# A nanobody against bifunctional protein HldE

The target was bifunctional protein HldE from Pseudomonadota, possibly a single domain of it.

Target sequence: MQNLNLPDFSGRVLVVGDVMLDRYWKGPCSRISPEAPVPVVRVSDVEDRAGGAANVAINIATLGAPCNLCGIVGVDEVATKLSDIVEQAKVTCHFVSDSSLHTITKLRVLSQSAAFAC

Starting nanobody, numbered sequentially rather than by an antibody scheme: QVQLVESGGGLVQAGGSLRLSCAASRRDDSISKFAWFRQAPGKEREFVAKIYTNLDIPTYGDSVKGRFTISRDNAEYLVYLQMDSLKPEDTAVYYCAAYDPQLYDSSSDENYYWGQGTQVTVSS

Here is the predicted structure of the unmutated complex.
Amino acid sequence: MQNLNLPDFSGRVLVVGDVMLDRYWKGPCSRISPEAPVPVVRVSDVEDRAGGAANVAINIATLGAPCNLCGIVGVDEVATKLSDIVEQAKVTCHFVSDSSLHTITKLRVLSQSAAFAC
Amino acid sequence: QVQLVESGGGLVQAGGSLRLSCAASRRDDSISKFAWFRQAPGKEREFVAKIYTNLDIPTYGDSVKGRFTISRDNAEYLVYLQMDSLKPEDTAVYYCAAYDPQLYDSSSDENYYWGQGTQVTVSS
């Protein structure tokens, strides 16, 4: 990567779209349930990341372009968590809240074991 | 450059109430949230409450949930902290803060503008 000429990302960018919180439940896989052929993960760690348009905006800001993000959220704790994540990445947040909605949360379960043998 | 001025601190008996005010020196559309922090002698600064300017959804520290209420008056560029059911443990200097996510000054601490603080003392 030495001596590459990187693009100039100094222009302002507006991102509009669906915003969501990606919540990762992480832990070792202990066994497949006897009642169903699915893995059993004992959750030991939870991580939240920005998803959808919010992730796009963070990527743009990480490249050094000033970025504004618009999206719809609910009146809930997830909306403030998502705002915190986005603003920590230096994205300007222009969320609009709607009390009839819930902020989209996608739950993802990850096995942290070296091998998924279940 | 935003300047923040806190007022409304003072001495109050345990179980009483106070309302703190924070006046911003001017409108600044780059400010995305306002917050209250407090610092008791010999302790680290503690998050008390915050409110996003675009959401009006408050968030509170665990030690003050159910007793304190943050609110805003957009027309007057004021932020309030209503403190009810006060305890001696709430004694501290209370700071108003305003967050600018695009503040890139390397001398700035966590992209906040800070007020000078107002003393709150709760006697038993």

Every structure and outcome here was predicted by computation, and none was measured in an assay.

## CDR3 beside target Lys90

Step 1 made Leu103Ile in CDR3, where the leucine only grazed target Lys90. Predicted affinity was essentially unchanged, and the starting design remained the baseline. The isoleucine found no lasting partner, and binder Pro101 lost contact with target Glu87. Position 103 probably contributed little with either side chain.

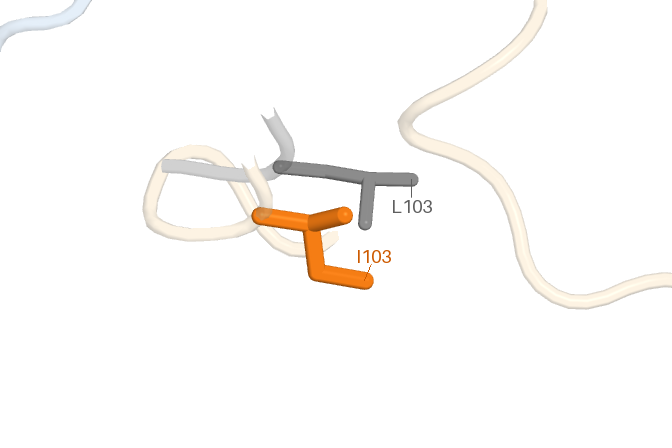
Leu103Ile, with no target residue near enough to draw; close-ups show old side chains in gray, new ones in orange and target residues in blue. Here and below, any dashes link polar atoms that lie close in one sampled model; a bond that most other predictions lack is treated as absent in the text.

## CDR2 against the helix and Phe95

Step 2 was Tyr52Asn in CDR2. The tyrosine lay against Thr80, Ser83 and Glu87 on a target helix and hydrogen-bonded to the side chain and backbone of Asp84. The variant underperformed in silico and could not be placed reliably on the target. Asparagine can form hydrogen bonds, but probably lacked the ring's reach and surface.

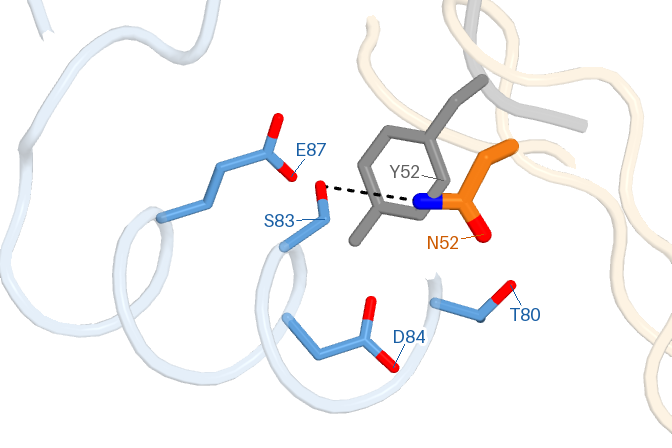
Tyr52Asn, with target Thr80, Ser83, Asp84 and Glu87.

Step 3, Leu55Ser, replaced a CDR2 leucine resting against target Phe95. Predicted affinity fell sharply. No dependable binding mode emerged, perhaps because serine offered too little nonpolar surface to the phenylalanine.

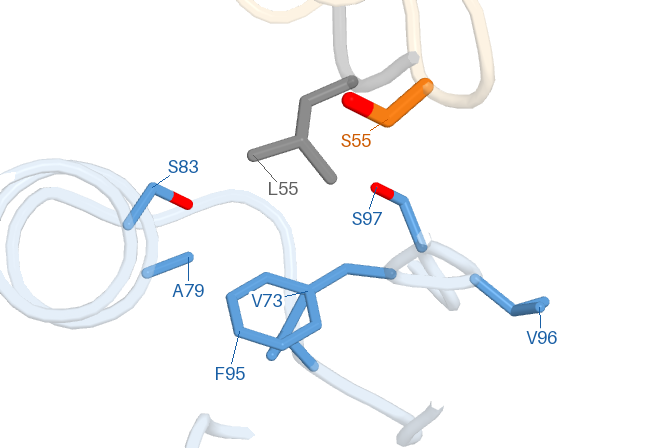
Leu55Ser, with target residues including Ala79, Phe95 and Ser97.

Step 4 tried Thr53Trp, at a CDR2 position with no persistent target contact. The variant outperformed the baseline in silico and took its place. The tryptophan made no lasting contact either, but binder Lys33 gained a salt bridge to target Glu87, and binder Gln102 a hydrogen bond to the backbone of target Cys67. The effect may have been indirect, as the new residue's contacts did not explain it.

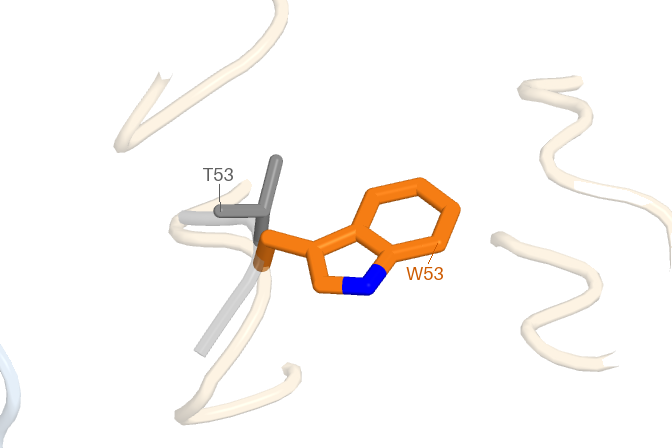
Thr53Trp, with no target residue close enough to show.

## CDR3 at the end of the helix

In step 5, Pro101Trp replaced a CDR3 proline nestled against target Glu87, Lys90, Val91 and Thr92. This design was expected to be a much weaker binder, and its position on the target was uncertain. Tryptophan probably crowded a snug site while also removing proline's restraint on the loop.

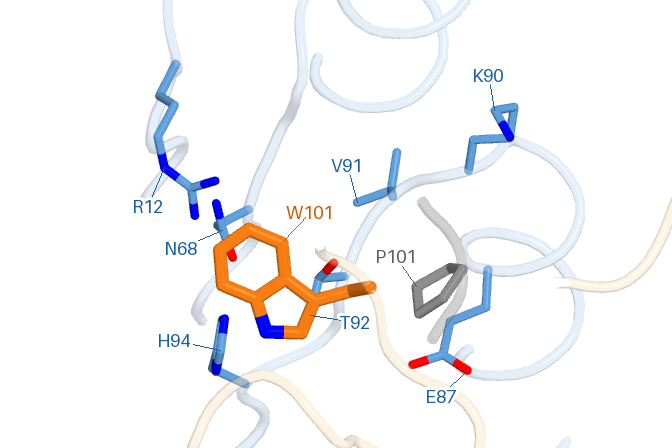
Pro101Trp laid onto the earlier design's pose, with target residues including Glu87, Lys90, Val91 and Thr92.

## The helix face around Asp84

Step 6 tested Tyr52Arg. In the current baseline, the tyrosine covered target Thr80, Ser83 and Asp84 and was hydrogen-bonded to Asp84. Predicted affinity fell. Arginine touched Ser83 and formed salt bridges with Asp84 and Glu87, but neither it nor binder Ile57 reached Thr80. Charge pairing apparently could not replace the ring's fit, perhaps because binder lysines already paired with those acids.

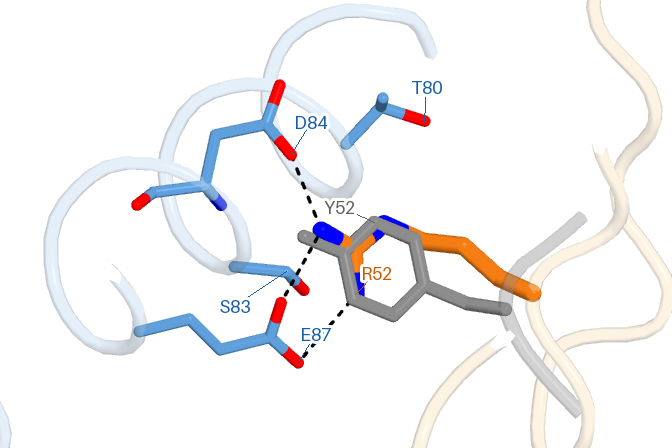
Tyr52Arg, with target Thr80, Ser83, Asp84 and Glu87.

Step 7, Tyr52Leu, put an aliphatic side chain at the same site beside target Asp84. It underperformed in silico. Leucine kept contact with Thr80 and Ser83 but could not hydrogen-bond to Asp84. Binder Leu55 gained target Val73, while Ile57 lost target Thr80 and Gln102 lost its bond to target Cys67. Nonpolar contact alone seemed insufficient here.

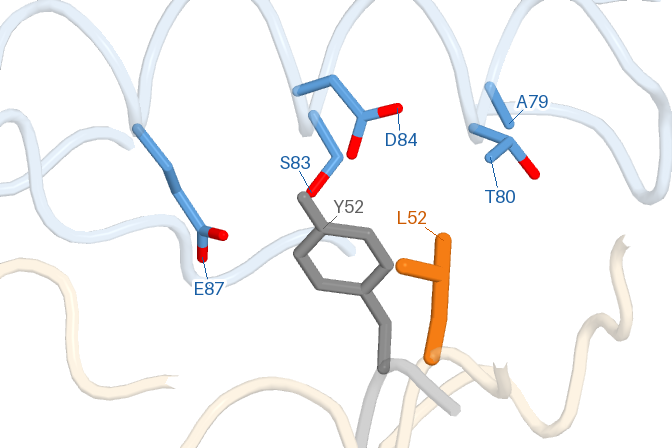
Tyr52Leu, with target Ala79, Thr80, Ser83, Asp84 and Glu87.

## CDR1 and the rim near Glu87

Step 8 combined Ser30Asp + Ser32Thr + Asn54Ser. In CDR1, Ser30 brushed target Thr92 and Ser32 hydrogen-bonded to target Glu87, while Asn54 in CDR2 skimmed target Cys93, His94 and Phe95. Predicted affinity rose, and all three edits entered the baseline. Asp30 formed a salt bridge with target Arg12, Thr32 added packing to the Glu87 hydrogen bond, and Ser54 bonded to the Phe95 backbone. Binder Pro101 lost target Thr92. Each edit plausibly helped, but none could be credited separately.

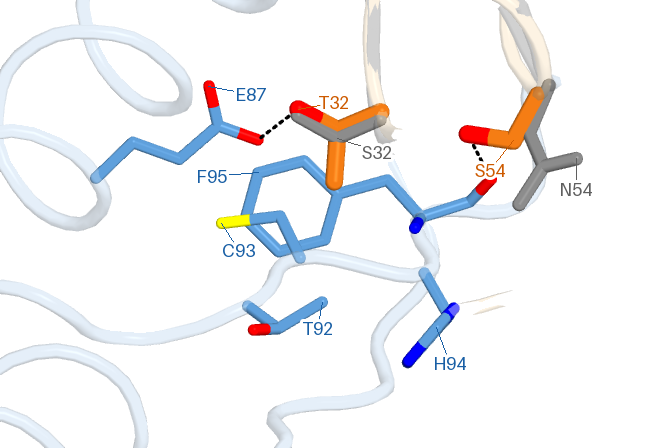
Ser32Thr + Asn54Ser, with target Glu87, Thr92, Cys93, His94 and Phe95.

Step 9 made Thr32Arg, replacing the threonine that touched and hydrogen-bonded to target Glu87. The variant underperformed badly in silico and yielded no trustworthy complex. Although its charge complemented the glutamate, arginine was probably too long for a site that accommodated serine and threonine.

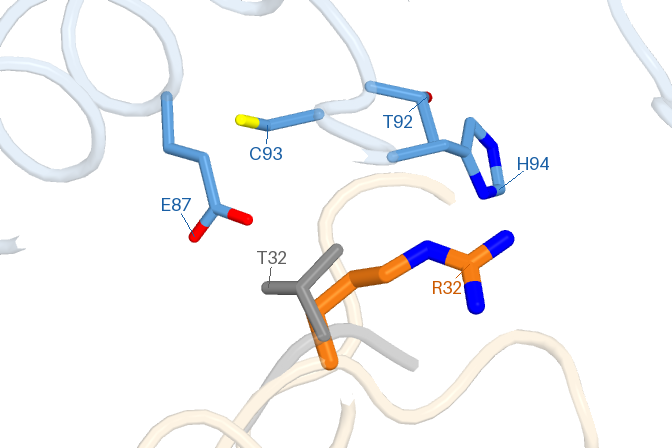
Thr32Arg, with target Glu87, Thr92, Cys93 and His94.

## The acidic patch and its surroundings

Step 10 introduced Lys33Asp + Pro101Tyr + Asn111Tyr. Lys33 in CDR1 formed salt bridges with target Asp84 and Glu87. In CDR3, Pro101 sat against target Glu87, Lys90 and Val91, and Asn111 lightly touched Lys90. Predicted affinity dropped steeply, and no reliable placement was found. Repulsion between Asp33 and the target's acids was a likely cause, as was bulk at 101, but their effects could not be separated.

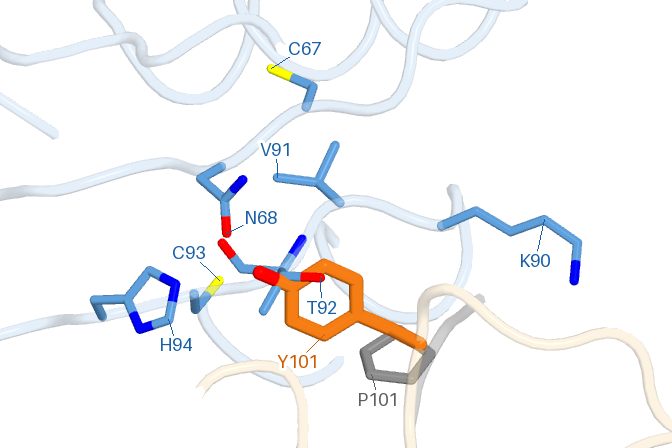
Pro101Tyr laid onto the earlier design's pose, with target residues including Lys90, Val91 and Thr92.

Step 11 was Asp30Phe + Tyr52Thr + Ser108Gly. Asp30 paired with target Arg12, Tyr52 lay along the helix bonded to Asp84, and Ser108 in CDR3 grazed target Gln88. A far weaker binder was predicted. Phe30 leaned on Arg12 without a salt bridge, Thr52 only brushed Ser83, and Gly108 had no stable contact. Binder Leu55 gained target Val73, but Ile57 lost target Thr80, and Gln102 and Tyr104 lost hydrogen bonds to target Lys90. Losing the tyrosine probably contributed, though its share was unknown.

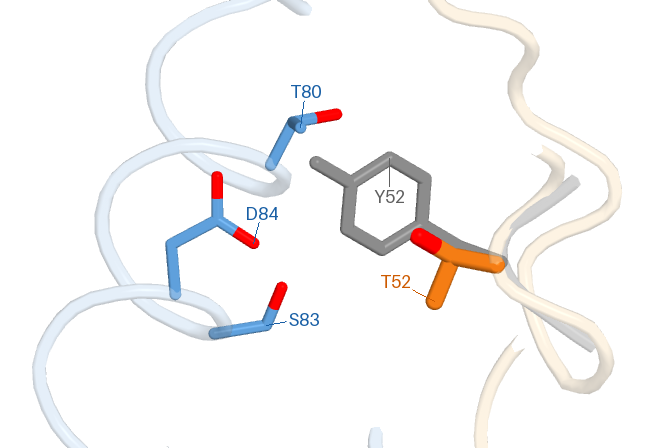
Tyr52Thr, with target Thr80, Ser83 and Asp84.

In step 12, Tyr52Ser exchanged the ring that spanned target Thr80, Ser83 and Asp84 for a small hydroxyl side chain. The design was expected to bind more weakly. Serine made no sustained target contact, and binder Ile57 again lost Thr80. The hydroxyl evidently needed the ring to carry it to Asp84.

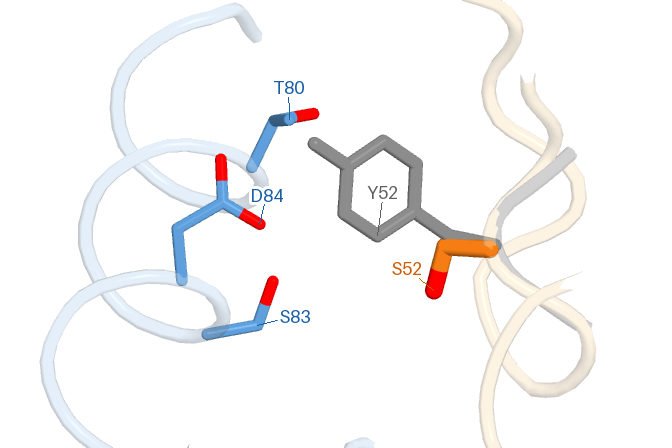
Tyr52Ser, with target Thr80, Ser83 and Asp84.

## CDR3 between Pro66 and Thr92

Step 13 made Gln102Thr in CDR3. The glutamine lay against target Pro66 and Lys90, hydrogen-bonding to Thr92 and the Lys90 backbone. Predicted affinity fell a long way. Threonine only skimmed target Arg12 and Thr92. Binder Pro101 traded target Lys90 and Val91 for Thr92, and Ile57 lost target Thr80. The shorter side chain probably could not reach the glutamine's partners, unsettling the loop.

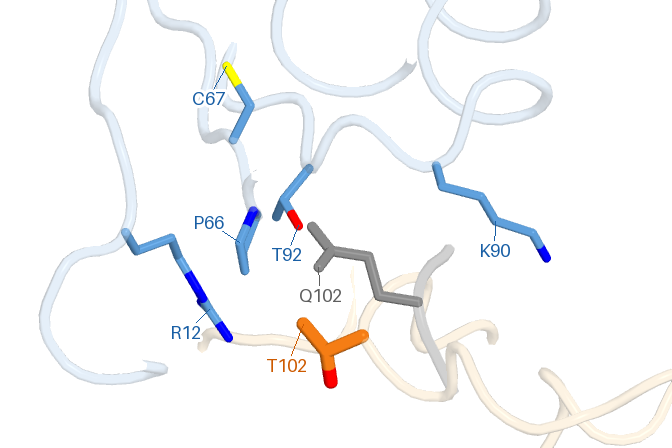
Gln102Thr, with target Arg12, Pro66, Cys67, Lys90 and Thr92.

Step 14, Gln102Phe, placed an aromatic ring at the same position among target Pro66, Lys90 and Thr92. It heavily underperformed in silico, with no credible arrangement on the target. Phenylalanine had size but no polar group, suggesting that this site required both reach and hydrogen bonding.

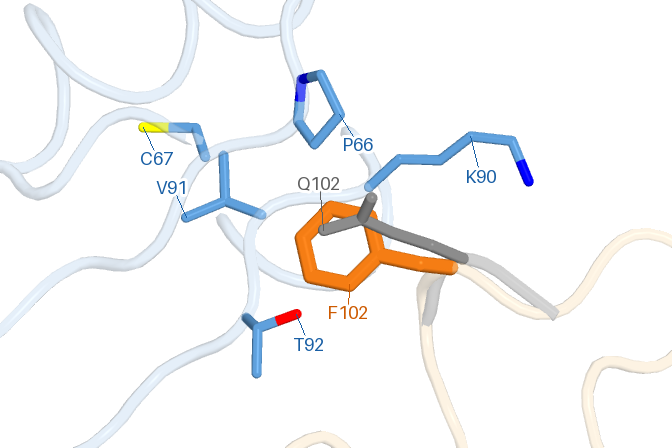
Gln102Phe laid onto the earlier design's pose, with target Pro66, Cys67, Lys90, Val91 and Thr92.

## The flanks at Arg12 and Phe95

Step 15 tested Asp30Tyr alone, replacing the CDR1 aspartate paired with target Arg12. Predicted affinity declined. The tyrosine made only glancing contact with target Thr92. Binder Gln102 and Tyr104 lost their hydrogen bonds to target Lys90, although Tyr104 now rested against it. As with Phe30, the salt bridge was gone and CDR3 contacts had shifted, and either may have mattered.

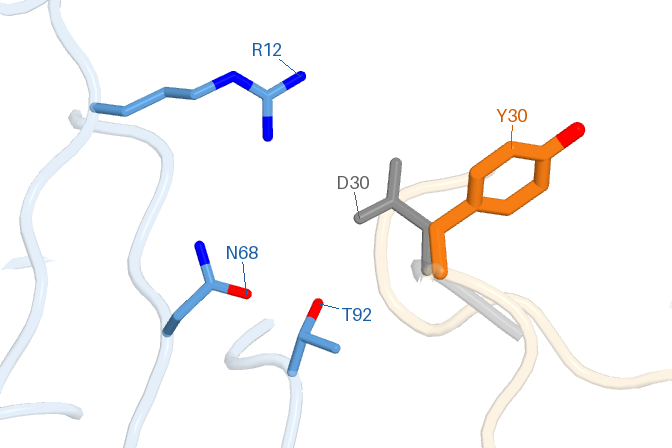
Asp30Tyr, with target Arg12, Asn68 and Thr92.

Step 16 combined Ser54Tyr + Leu55His + Pro101Leu. Ser54 hydrogen-bonded to the target's Phe95 backbone, Leu55 touched target Ala79, Phe95 and Ser97, and Pro101 met target Glu87, Lys90 and Val91. The result was expected to be a much weaker binder and could not be positioned with confidence. Reshaping closely fitted residues in both CDR2 and CDR3 probably spoiled the fit, but no single edit could be blamed.

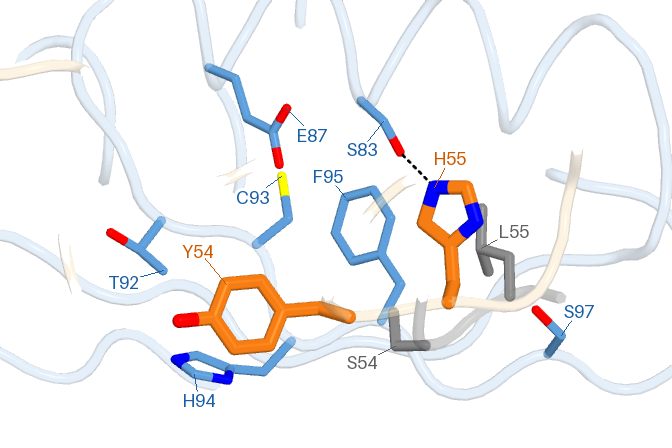
Ser54Tyr + Leu55His, with target residues including His94, Phe95 and Ser97.

Step 17 was Leu55Thr, again replacing the leucine beside target Ala79, Phe95 and Ser97. The variant outperformed the baseline in silico and was kept. Threonine stayed against Phe95 and Ser97, and its backbone hydrogen-bonded to Ser97. Binder Thr32, Tyr52 and Ser54 gained contact with target Thr92, Glu87 and His94, respectively, while Tyr52 and Ile57 let go of target Thr80. Threonine's methyl group may have preserved packing that serine could not, although serine was tried on an earlier baseline.

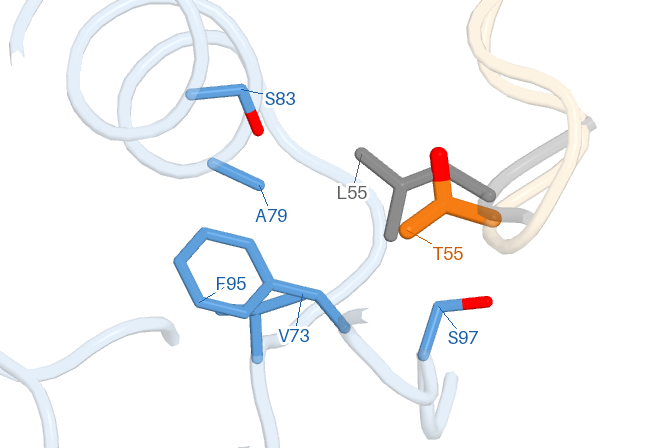
Leu55Thr, with target Val73, Ala79, Ser83, Phe95 and Ser97.

## The interface as a whole

The best design carried Ser30Asp + Ser32Thr + Thr53Trp + Asn54Ser + Leu55Thr. Its interface was modelled with confidence, and it was expected to be a far stronger binder than the start.

Final sequence: QVQLVESGGGLVQAGGSLRLSCAASRRDDDITKFAWFRQAPGKEREFVAKIYWSTDIPTYGDSVKGRFTISRDNAEYLVYLQMDSLKPEDTAVYYCAAYDPQLYDSSSDENYYWGQGTQVTVSS

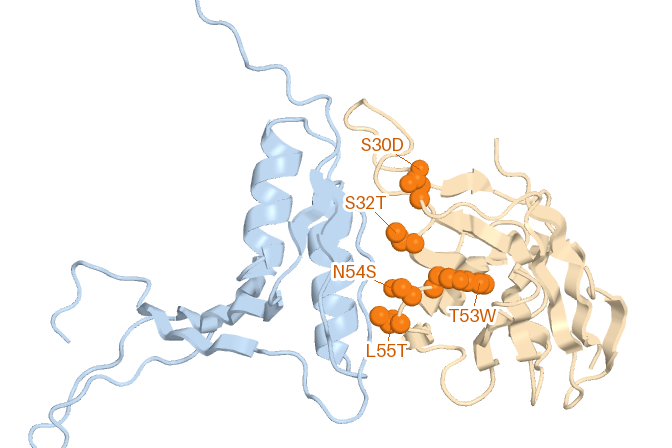
The whole final complex, with the target in pale blue, the binder in pale orange and side chains that differ from the start as orange spheres.

Around target Asp84 and Glu87, the predictions favored binder lysines at 33 and 50, a small hydroxyl side chain at 32, and tyrosine at 52 for both packing and hydrogen bonding. Along target Lys90 to Thr92, they favored a compact proline at binder position 101 and a long, polar glutamine at 102. Beside target His94, Phe95 and Ser97, they favored binder Ser54 and Thr55, with hydrogen bonds involving backbone atoms and some nonpolar surface at 55.

Binder Trp53 was favored for reasons that remained unclear. Asp30 was preferred to tyrosine, though its salt bridge to target Arg12 was not among the final contacts. Contact with target Thr80 appeared dispensable.

The predictions argued against replacing binder Tyr52 or Gln102, adding bulk at 32 or 101, and shrinking 55 to serine. An acid at 33 also looked unsuitable, though it was tried only in combination. Even beside the target's acidic patch, added positive charge did not make up for a poorer modelled fit.